The target is a bacterial uroporphyrinogen decarboxylase (URO-D) domain-containing protein.

Target sequence: MSSSMSSRERVLATLQHQETDRVPINYSANPGIDTRLKAHFGLDPRDSEGLRQRLGVDFREVACRYAGPRLHAELPDRRVDPVWGRRTRWIEHESGGYWDYCDFPLRDADEGAVADWPSPSPDDYDYNQMVAEARRLRELGVAVFYG

Starting minibinder sequence: SRRVRRILLLATADFGSRFFRNAADVLENLDSPGAQRAGAFFRRVAEEYEEVRDELRRNPGDEEADDEAEAALERIEARYEEELPKYRILAAQD

Predicted complex (target, then binder):
């Protein structure tokens, strides 16, 4: 098969039910698998783009990033999402691990606790950065979608 | 409590209305038909959230209005999450 078909061309042709050189690939993996794959390819643990290039992933997602202050304090022995306050803890098992939701502070909260619960302002998101990232990724020839 | 539920419903609807409106404003002003289509979709989502928020505000203390708002928010979120945004975003890449 010719190597002239870009990822974007492959995805668009597939969506139009046209012949392609291979099935388009997307990538989603739990953190344990993601870490092991990056280590396998000798990639920096934060090099998500490099991993996707090595795997031949055709899709990239862009979304608005929160650009405001941290709204929820960190806690020991668990992760706290800095924007929405969702809490997770690491669950270890023999084939790796994953982050699982824990502690649900709003489930039994009274009115005062809910009213005081920090929530992000939509004005604190960077909408233009989403567009700039989409343009940069298109220059790589991948299929970009807004998430 | 019913008051907590209503606070959360209003907060959700208000955030969705404003977030998707801001995103729609940016995308619709781009010189790209694909971005404009994605922006139009986000604007329709924003308008749906706005209607839920406004209906809740027009009917304070109305538990039936709260039930209807919750169902509407669930429908908006399901549609956004499952199918329409991804297909529209992919089709919008020109």
């Amino acid at each position: 098969m010719s190597s002239s078909m870009s990822s974007r061309e492959r995805v668009l042709a597939t969506l139009q039910h046209q012949e392609t050189d291979r099935v388009p690939i997307n990538y989603s993996a739990n953190p344990g698998i993601d870490t092991r794959l990056k280590a396998h390819f000798g990639l920096d643990p934060r090099d998500s783009e490099g991993l996707r290039q090595r795997l031949g992933v055709d899709f990239r997602e862009v979304a608005c990033r929160y650009a405001g202050p941290r709204l929820h304090a960190e806690l020991p022995d668990r992760r706290v999402d800095p924007v929405w306050g969702r809490r997770t803890r690491w669950i270890e098992h023999e084939s790796g691990g994953y982050w699982d939701y824990c502690d649900f502070p709003l489930r039994d909260a009274d009115e005062g606790a809910v009213a005081d619960w920090p929530s992000p302002s939509p004005d604190d998101y960077d909408y233009n950065q989403m567009v700039a990232e989409a343009r940069r990724l298109r220059e790589l020839g991948v299929a970009v979608f807004y998430g | 409590s019913r008051r907590v539920r209503r606070i959360l419903l209003l907060a959700t609807a208000d955030f969705g209305s404003r977030f998707f409106r801001n995103a729609a404003d940016v995308l619709e002003n781009l010189d790209s038909p694909g971005a404009q289509r994605a922006g139009a979709f986000f604007r329709r989502v924003a308008e749906e959230y706005e209607e839920v928020r406004d209906e809740l505000r027009r009917n304070p203390g109305d538990e039936e209005a709260d039930d209807e708002a919750e169902a509407a928010l669930e429908r908006i979120e399901a549609r956004y999450e499952e199918e329409l945004p991804k297909y529209r975003i992919l089709a919008a890449q020109d």

All structures and binding outcomes described here are computed predictions, not measurements.

## Design 1: N22Q and N29Q

With N22Q and N29Q, both in the binder's first helix, predicted binding is stronger. Each mutation lengthens an amide side chain by one carbon. Gln22 keeps the asparagine's hydrogen bond to target Asp123 and its contact with target Tyr127, while position 29, previously free, now grazes target Arg135. Elsewhere, binder Val26 and Leu30 reach target Val131 and Arg135, and binder Arg88 gains a backbone hydrogen bond with target Tyr146. Either mutation could be responsible, and both carry forward in the current lead.

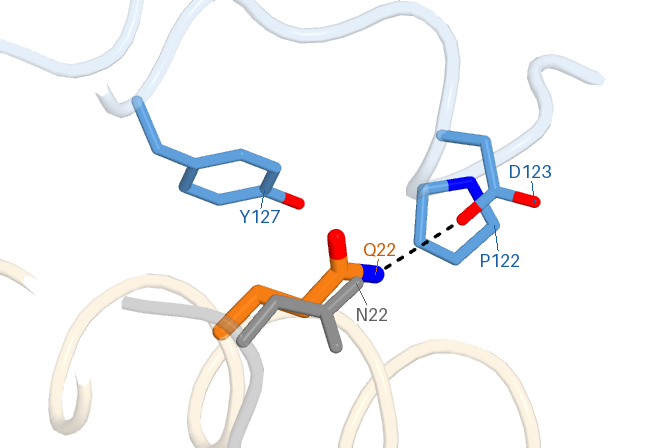
N22Q beside target Pro122, Asp123 and Tyr127, with the old side chain gray, the new one orange and target residues blue. Here and below, any dashes link polar atoms that lie close in one sampled model; the text counts only contacts that most of the models share.

## Design 2: V4L and R18G

V4L and R18G, also in the first helix, weaken the modelled interaction. Val4 touches target Asp110, Glu111 and Val114, whereas Leu4 keeps only Val114. Arg18 rests on target Pro122 and forms a salt bridge with Asp123; glycine merely brushes Pro122 and Tyr127. Reduced packing or glycine's tendency to loosen helices could explain the decline.

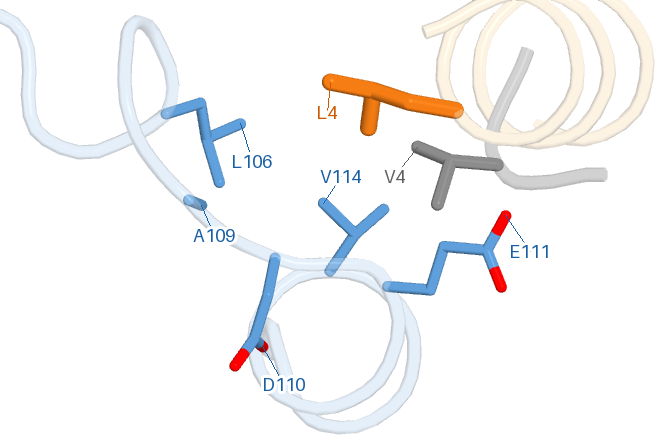
V4L near target Asp110, Glu111 and Val114.

## Design 3: I7R

The first-helix mutation I7R makes predicted binding weaker. Ile7 sits against target Val114, but arginine meets target Ala115 instead, and binder Arg88 stops leaning on target Tyr146. A charged side chain is probably a poor substitute in the hydrophobic pairing with Val114.

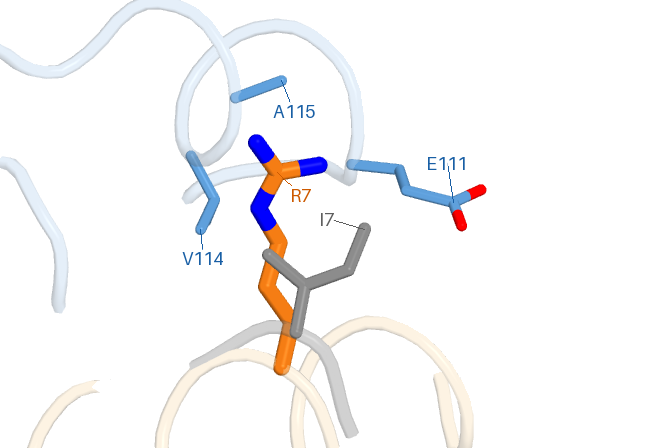
I7R with target Glu111, Val114 and Ala115.

## Design 4: F15D

With F15D, midway along the first helix, the modelled interface deteriorates sharply. Phe15 nestles among target Trp84, Pro120, Pro122 and Tyr125, whose rings suit a large aromatic partner. The variant cannot be placed reliably on the target, so its contacts are unknown. Aspartate would likely underfill this site and put a charge in nonpolar surroundings.

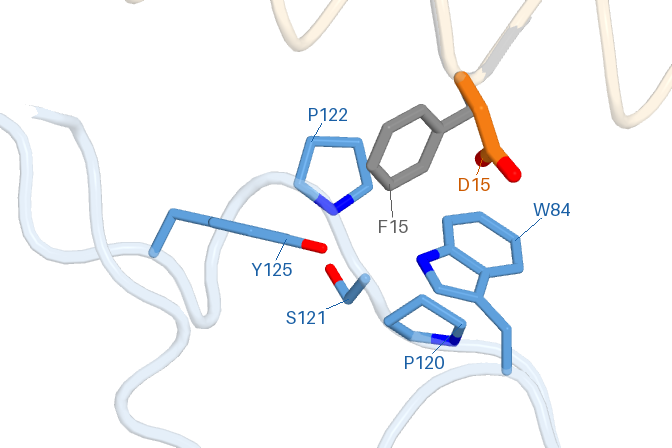
F15D laid onto the earlier design's pose, among target Trp84, Pro120, Pro122 and Tyr125.

## Design 5: A91K and A92Q

A91K and A92Q alter the binder's C-terminal tail, and the modelled interaction gets weaker. Ala91 contacts target Arg8 and Ala92 skims target Leu12, but neither replacement finds a lasting partner. The binder repositions, gaining a hydrogen bond from its Ser32 to target Arg138 but losing contacts made by its Leu30 and Arg88. Repulsion between lysine and target Arg8 is plausible, though the mutations' effects cannot be separated.

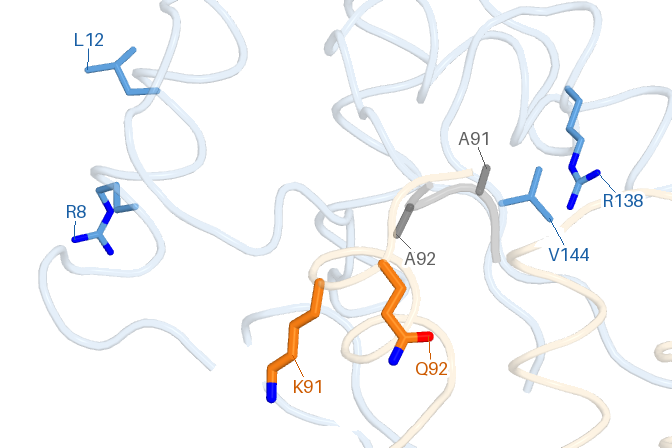
A91K and A92Q near target Arg8, Leu12, Arg138 and Val144.

## Design 6: R18F and F42R

Combining R18F in the first helix with F42R in the second leaves predicted binding far weaker. In the current lead, Arg18 meets target Pro122 and Asp123, and Phe42 lies against target Tyr146. The variant has no dependable arrangement to inspect. Putting a charge in place of the Phe42 ring may disturb packing, but R18F could contribute too.

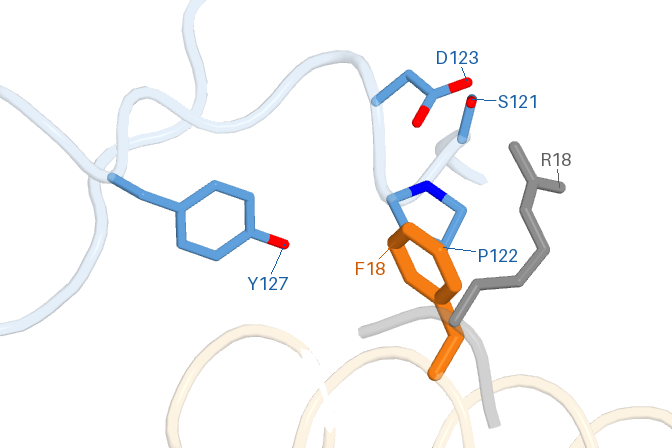
R18F beside target Pro122, Asp123 and Tyr127.

## Design 7: Q22V

Q22V makes the modelled interaction much weaker. Valine still touches target Tyr127 from the first helix, but its side chain cannot hydrogen-bond to Asp123. Binder Arg18 also loses its salt bridge, and binder Val26 and Leu30 leave target Val131 and Arg135. New contacts elsewhere do not compensate, suggesting that an amide at position 22 helps seat the whole helix.

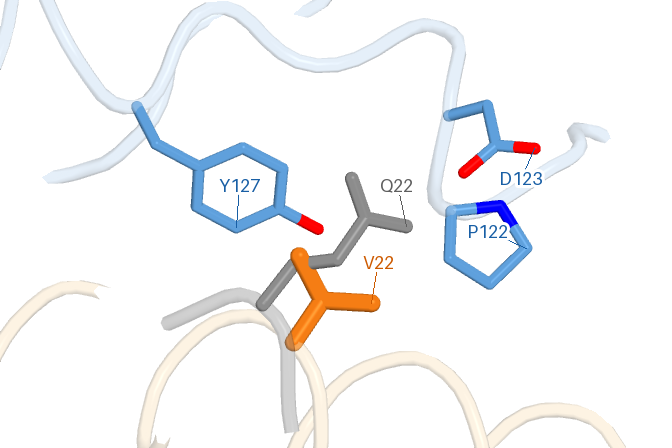
Q22V next to target Pro122, Asp123 and Tyr127.

## Design 8: L8Y and L90E

When L8Y in the first helix accompanies L90E in the tail, the modelled interface deteriorates severely. Leu8 contacts target Val114, while Leu90 lies on the target strand at Val144 and Phe145, pairing its backbone with Val144. Neither new residue stays in contact, and binder Arg88 lets go of target Tyr146. Both sites appear to suit leucine, though either tyrosine's bulk or glutamate's charge could dominate the loss.

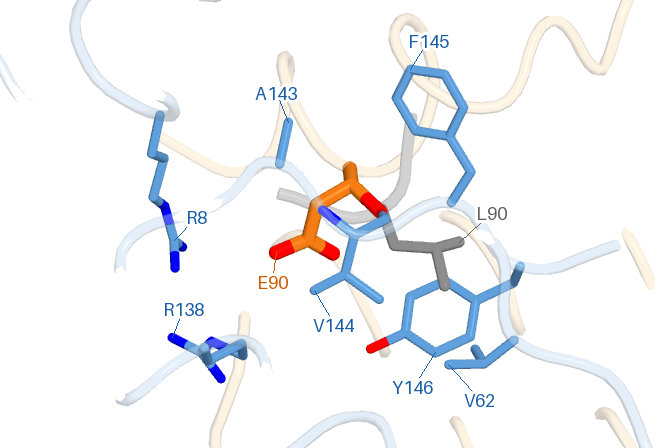
L90E near target Val144, Phe145 and Tyr146.

## Design 9: S32L

S32L changes the loop after the first helix, and the modelled interface improves. Serine hardly reaches target Arg138, whereas leucine settles against both Ala134 and Arg138. It probably benefits from covering alanine's methyl group and the nonpolar stem of arginine. As the binder moves, its Asp31 backbone bonds to target Arg138, its Arg88 forms a salt bridge with target Glu61, and its Ile89 meets target Phe145. Binder Leu30 and Asp94 give up target Val131 and Arg138, respectively. S32L joins N22Q and N29Q in the current lead.

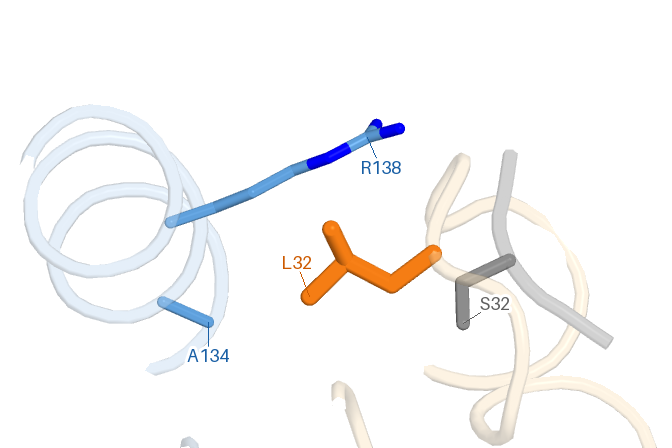
S32L against target Ala134 and Arg138, with the old binder laid onto the new pose.

## Design 10: A91E

After the tail mutation A91E, predicted binding is essentially unchanged. Ala91 touches target Val144 and pairs with its backbone. Glutamate also reaches target Arg8, Leu12 and Ala143 and forms a salt bridge with Arg138. However, the binder resettles, and its Asp31, Leu32 and Arg88 each lose an interaction. Gains and losses may cancel, and the mutation is not kept.

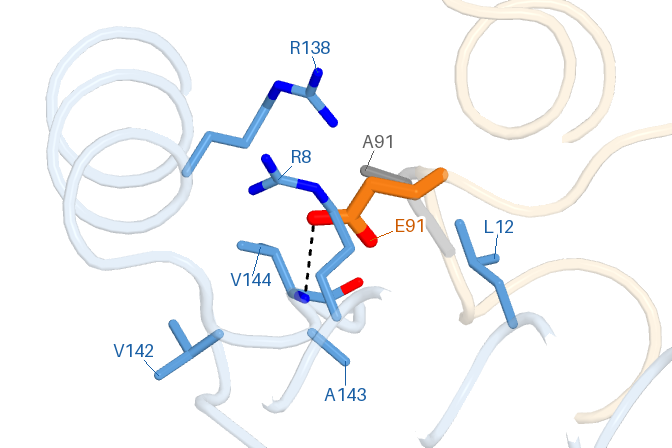
A91E among target Arg8, Leu12, Arg138, Ala143 and Val144.

## Design 11: I7M

I7M leaves the modelled interaction about as strong as in the current lead. Methionine preserves isoleucine's contact with target Val114 and extends to Glu111 and Ala115. Set beside I7R, this suggests that nonpolar contact with Val114 matters more than extra reach. Ile7 stays.

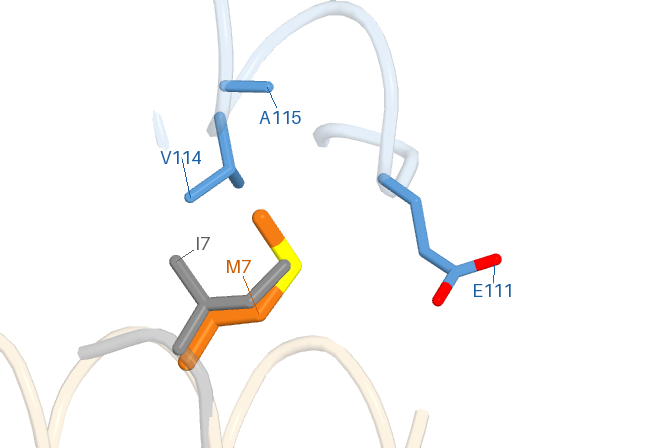
I7M alongside target Glu111, Val114 and Ala115.

## Design 12: F42L and E77G

With F42L in the second helix and E77G in the third, the modelled interface holds steady. Leucine maintains phenylalanine's contact with target Tyr146, which binder Leu27 and Leu84 now touch too. Glycine gives up glutamate's contact with target Thr14. A smaller hydrophobic residue seems adequate at position 42, at least in this pairing, but neither mutation is retained.

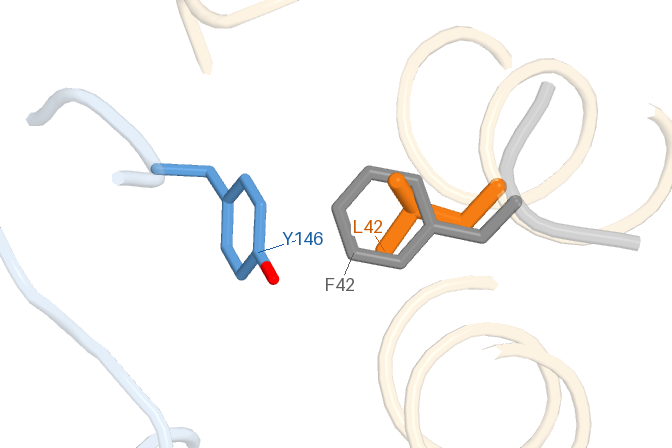
F42L against target Tyr146.

## Design 13: V26A and I89F

V26A in the first helix and I89F in the tail make little difference to predicted binding. Ala26 keeps target Tyr127 but no longer reaches Val131. Where Ile89 meets only target Phe145, phenylalanine adds Leu12, Leu15 and Ala143, and the binder changes position. Broader hydrophobic contact in the tail might offset losses elsewhere. The current lead stands.

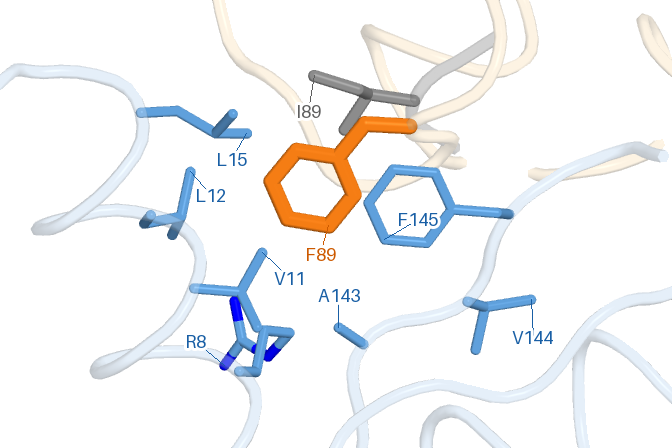
I89F among target Leu12, Leu15, Ala143 and Phe145.

## Design 14: E63D and A91E

Pairing E63D with A91E gives a modelled interaction comparable to the current lead's. Position 63, in the third helix, does not engage the target with either acid. Glu91 trades alanine's backbone pairing with target Val144 for salt bridges to Arg8 and Arg138. The charges are complementary, but they seem only to replace interactions lost as the binder moves. Neither mutation carries forward.

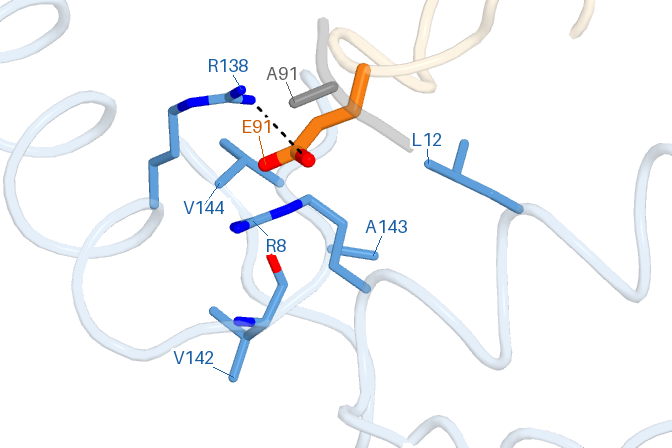
A91E near target Arg8, Arg138 and Val144.

## Design 15: R18E

R18E reverses a charge on the first helix, and predicted binding stays about the same. Glutamate retains the contact with target Pro122 but loses the salt bridge to Asp123. That bridge therefore looks dispensable, and its loss alone is unlikely to explain designs 2, 6 or 7. The current lead keeps Arg18.

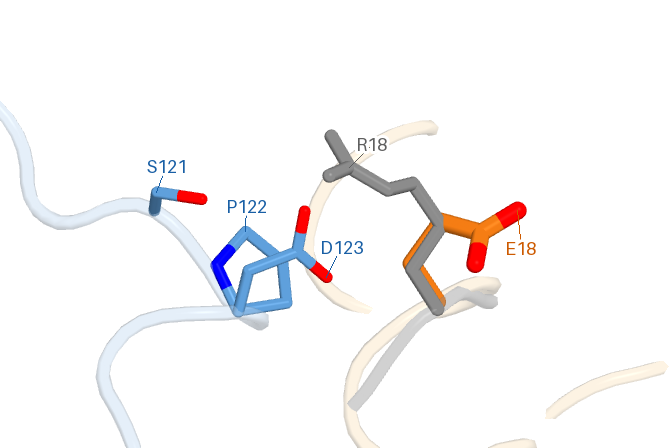
R18E beside target Ser121, Pro122 and Asp123.

## Design 16: D31T

With D31T, in the loop after the first helix, the modelled interface neither improves nor deteriorates. Asp31 bonds to target Arg138 through its backbone, while threonine has no consistent partner. The binder readjusts, with its Leu30 regaining target Val131 as its Leu32 leaves Ala134. The backbone bond appears optional, and D31T is not adopted.

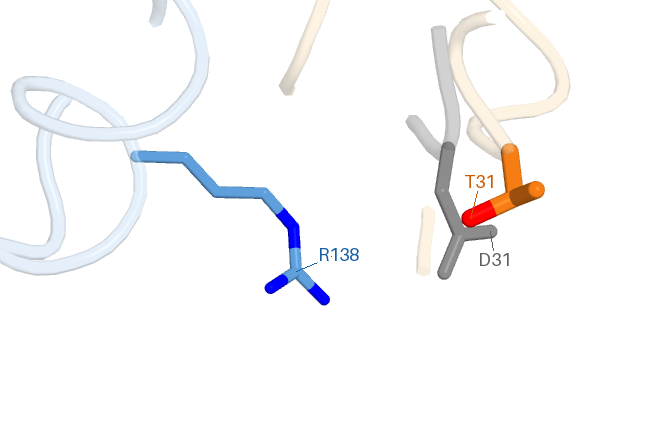
D31T near target Arg138.

## Design 17: E74R

The third-helix mutation E74R has no clear effect on predicted binding. Neither side chain engages the target persistently, which probably explains why the charge reversal is tolerated. Binder Asp31 again loses its backbone bond to target Arg138 without evident cost. The current lead is unchanged.

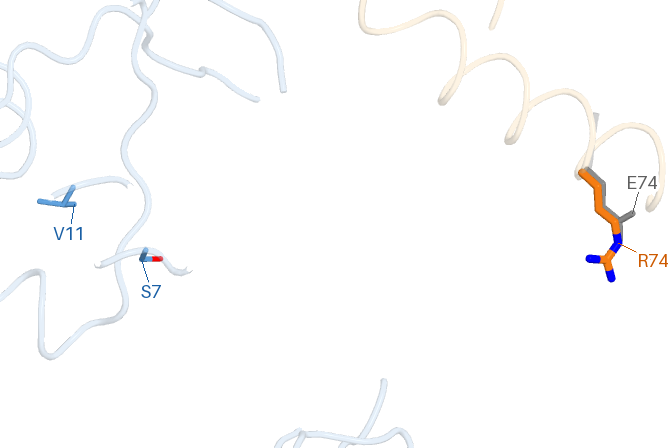
E74R with target Ser7 and Val11.

## Design 18: A91E and Q93D

A91E and Q93D add two acids to the tail, and the modelled interaction remains similar in strength. Glu91 exchanges alanine's pairing with target Val144 for contact with Ala143 and a salt bridge to Arg8. Gln93 lightly touches target Asp58 and Gly141 through Ala143, whereas aspartate disengages. The tail apparently finds another roughly equivalent arrangement, and neither mutation is kept.

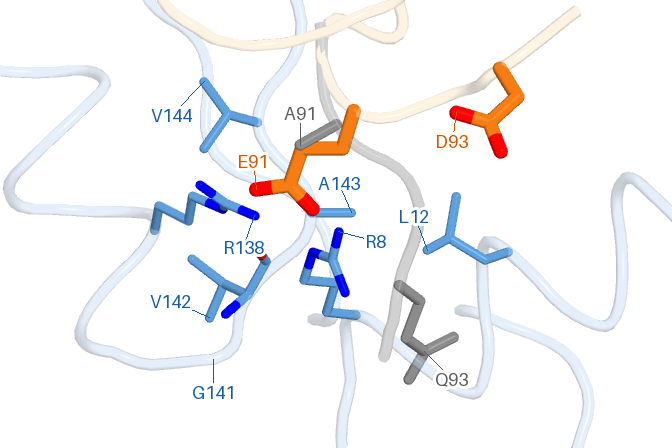
A91E and Q93D near target Arg8, Gly141, Ala143 and Val144.

## What the predictions favor

The best design overall is design 9, which carries N22Q, N29Q and S32L. Its interface is modelled with confidence, and its predicted binding is stronger than that of the starting minibinder.

Final sequence: SRRVRRILLLATADFGSRFFRQAADVLEQLDLPGAQRAGAFFRRVAEEYEEVRDELRRNPGDEEADDEAEAALERIEARYEEELPKYRILAAQD

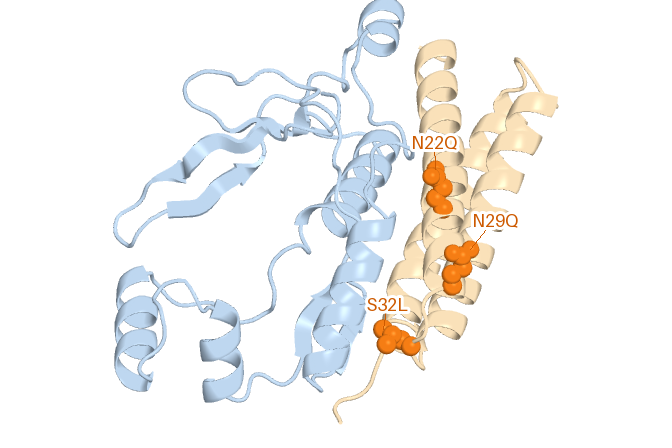
The whole final complex, with the target pale blue, the binder pale orange and side chains that differ from the start as orange spheres.

The predictions favor a first helix with a largely hydrophobic face. Binder Val4, Ile7 and Leu8 gather around target Val114, with methionine tolerated at position 7. The binder's aromatic Phe15 fills the site formed by target Trp84, Pro120, Pro122 and Tyr125, and its Phe19 continues the contact toward target Tyr127. Position 22 is best served by an amide that can hydrogen-bond to target Asp123, with glutamines at 22 and 29 favored as a pair.

Beyond that helix, the predictions favor leucine at binder position 32, against target Ala134 and Arg138, the one improvement traced to a single mutation. Paired mutations also point to a hydrophobic residue at 42, facing target Tyr146, and to Leu90 in a tail that hydrogen-bonds along the target strand from Val144 to Tyr146. Charge reversal is tolerated at binder positions 18 and 74, and added salt bridges at 91 bring no net gain.

The clearest changes to avoid are aspartate at binder position 15, valine at 22 and, less severely, arginine at 7. The pairs R18F with F42R and L8Y with L90E weaken predicted binding greatly, and V4L with R18G and A91K with A92Q weaken it too, although no member of these pairs can be blamed alone.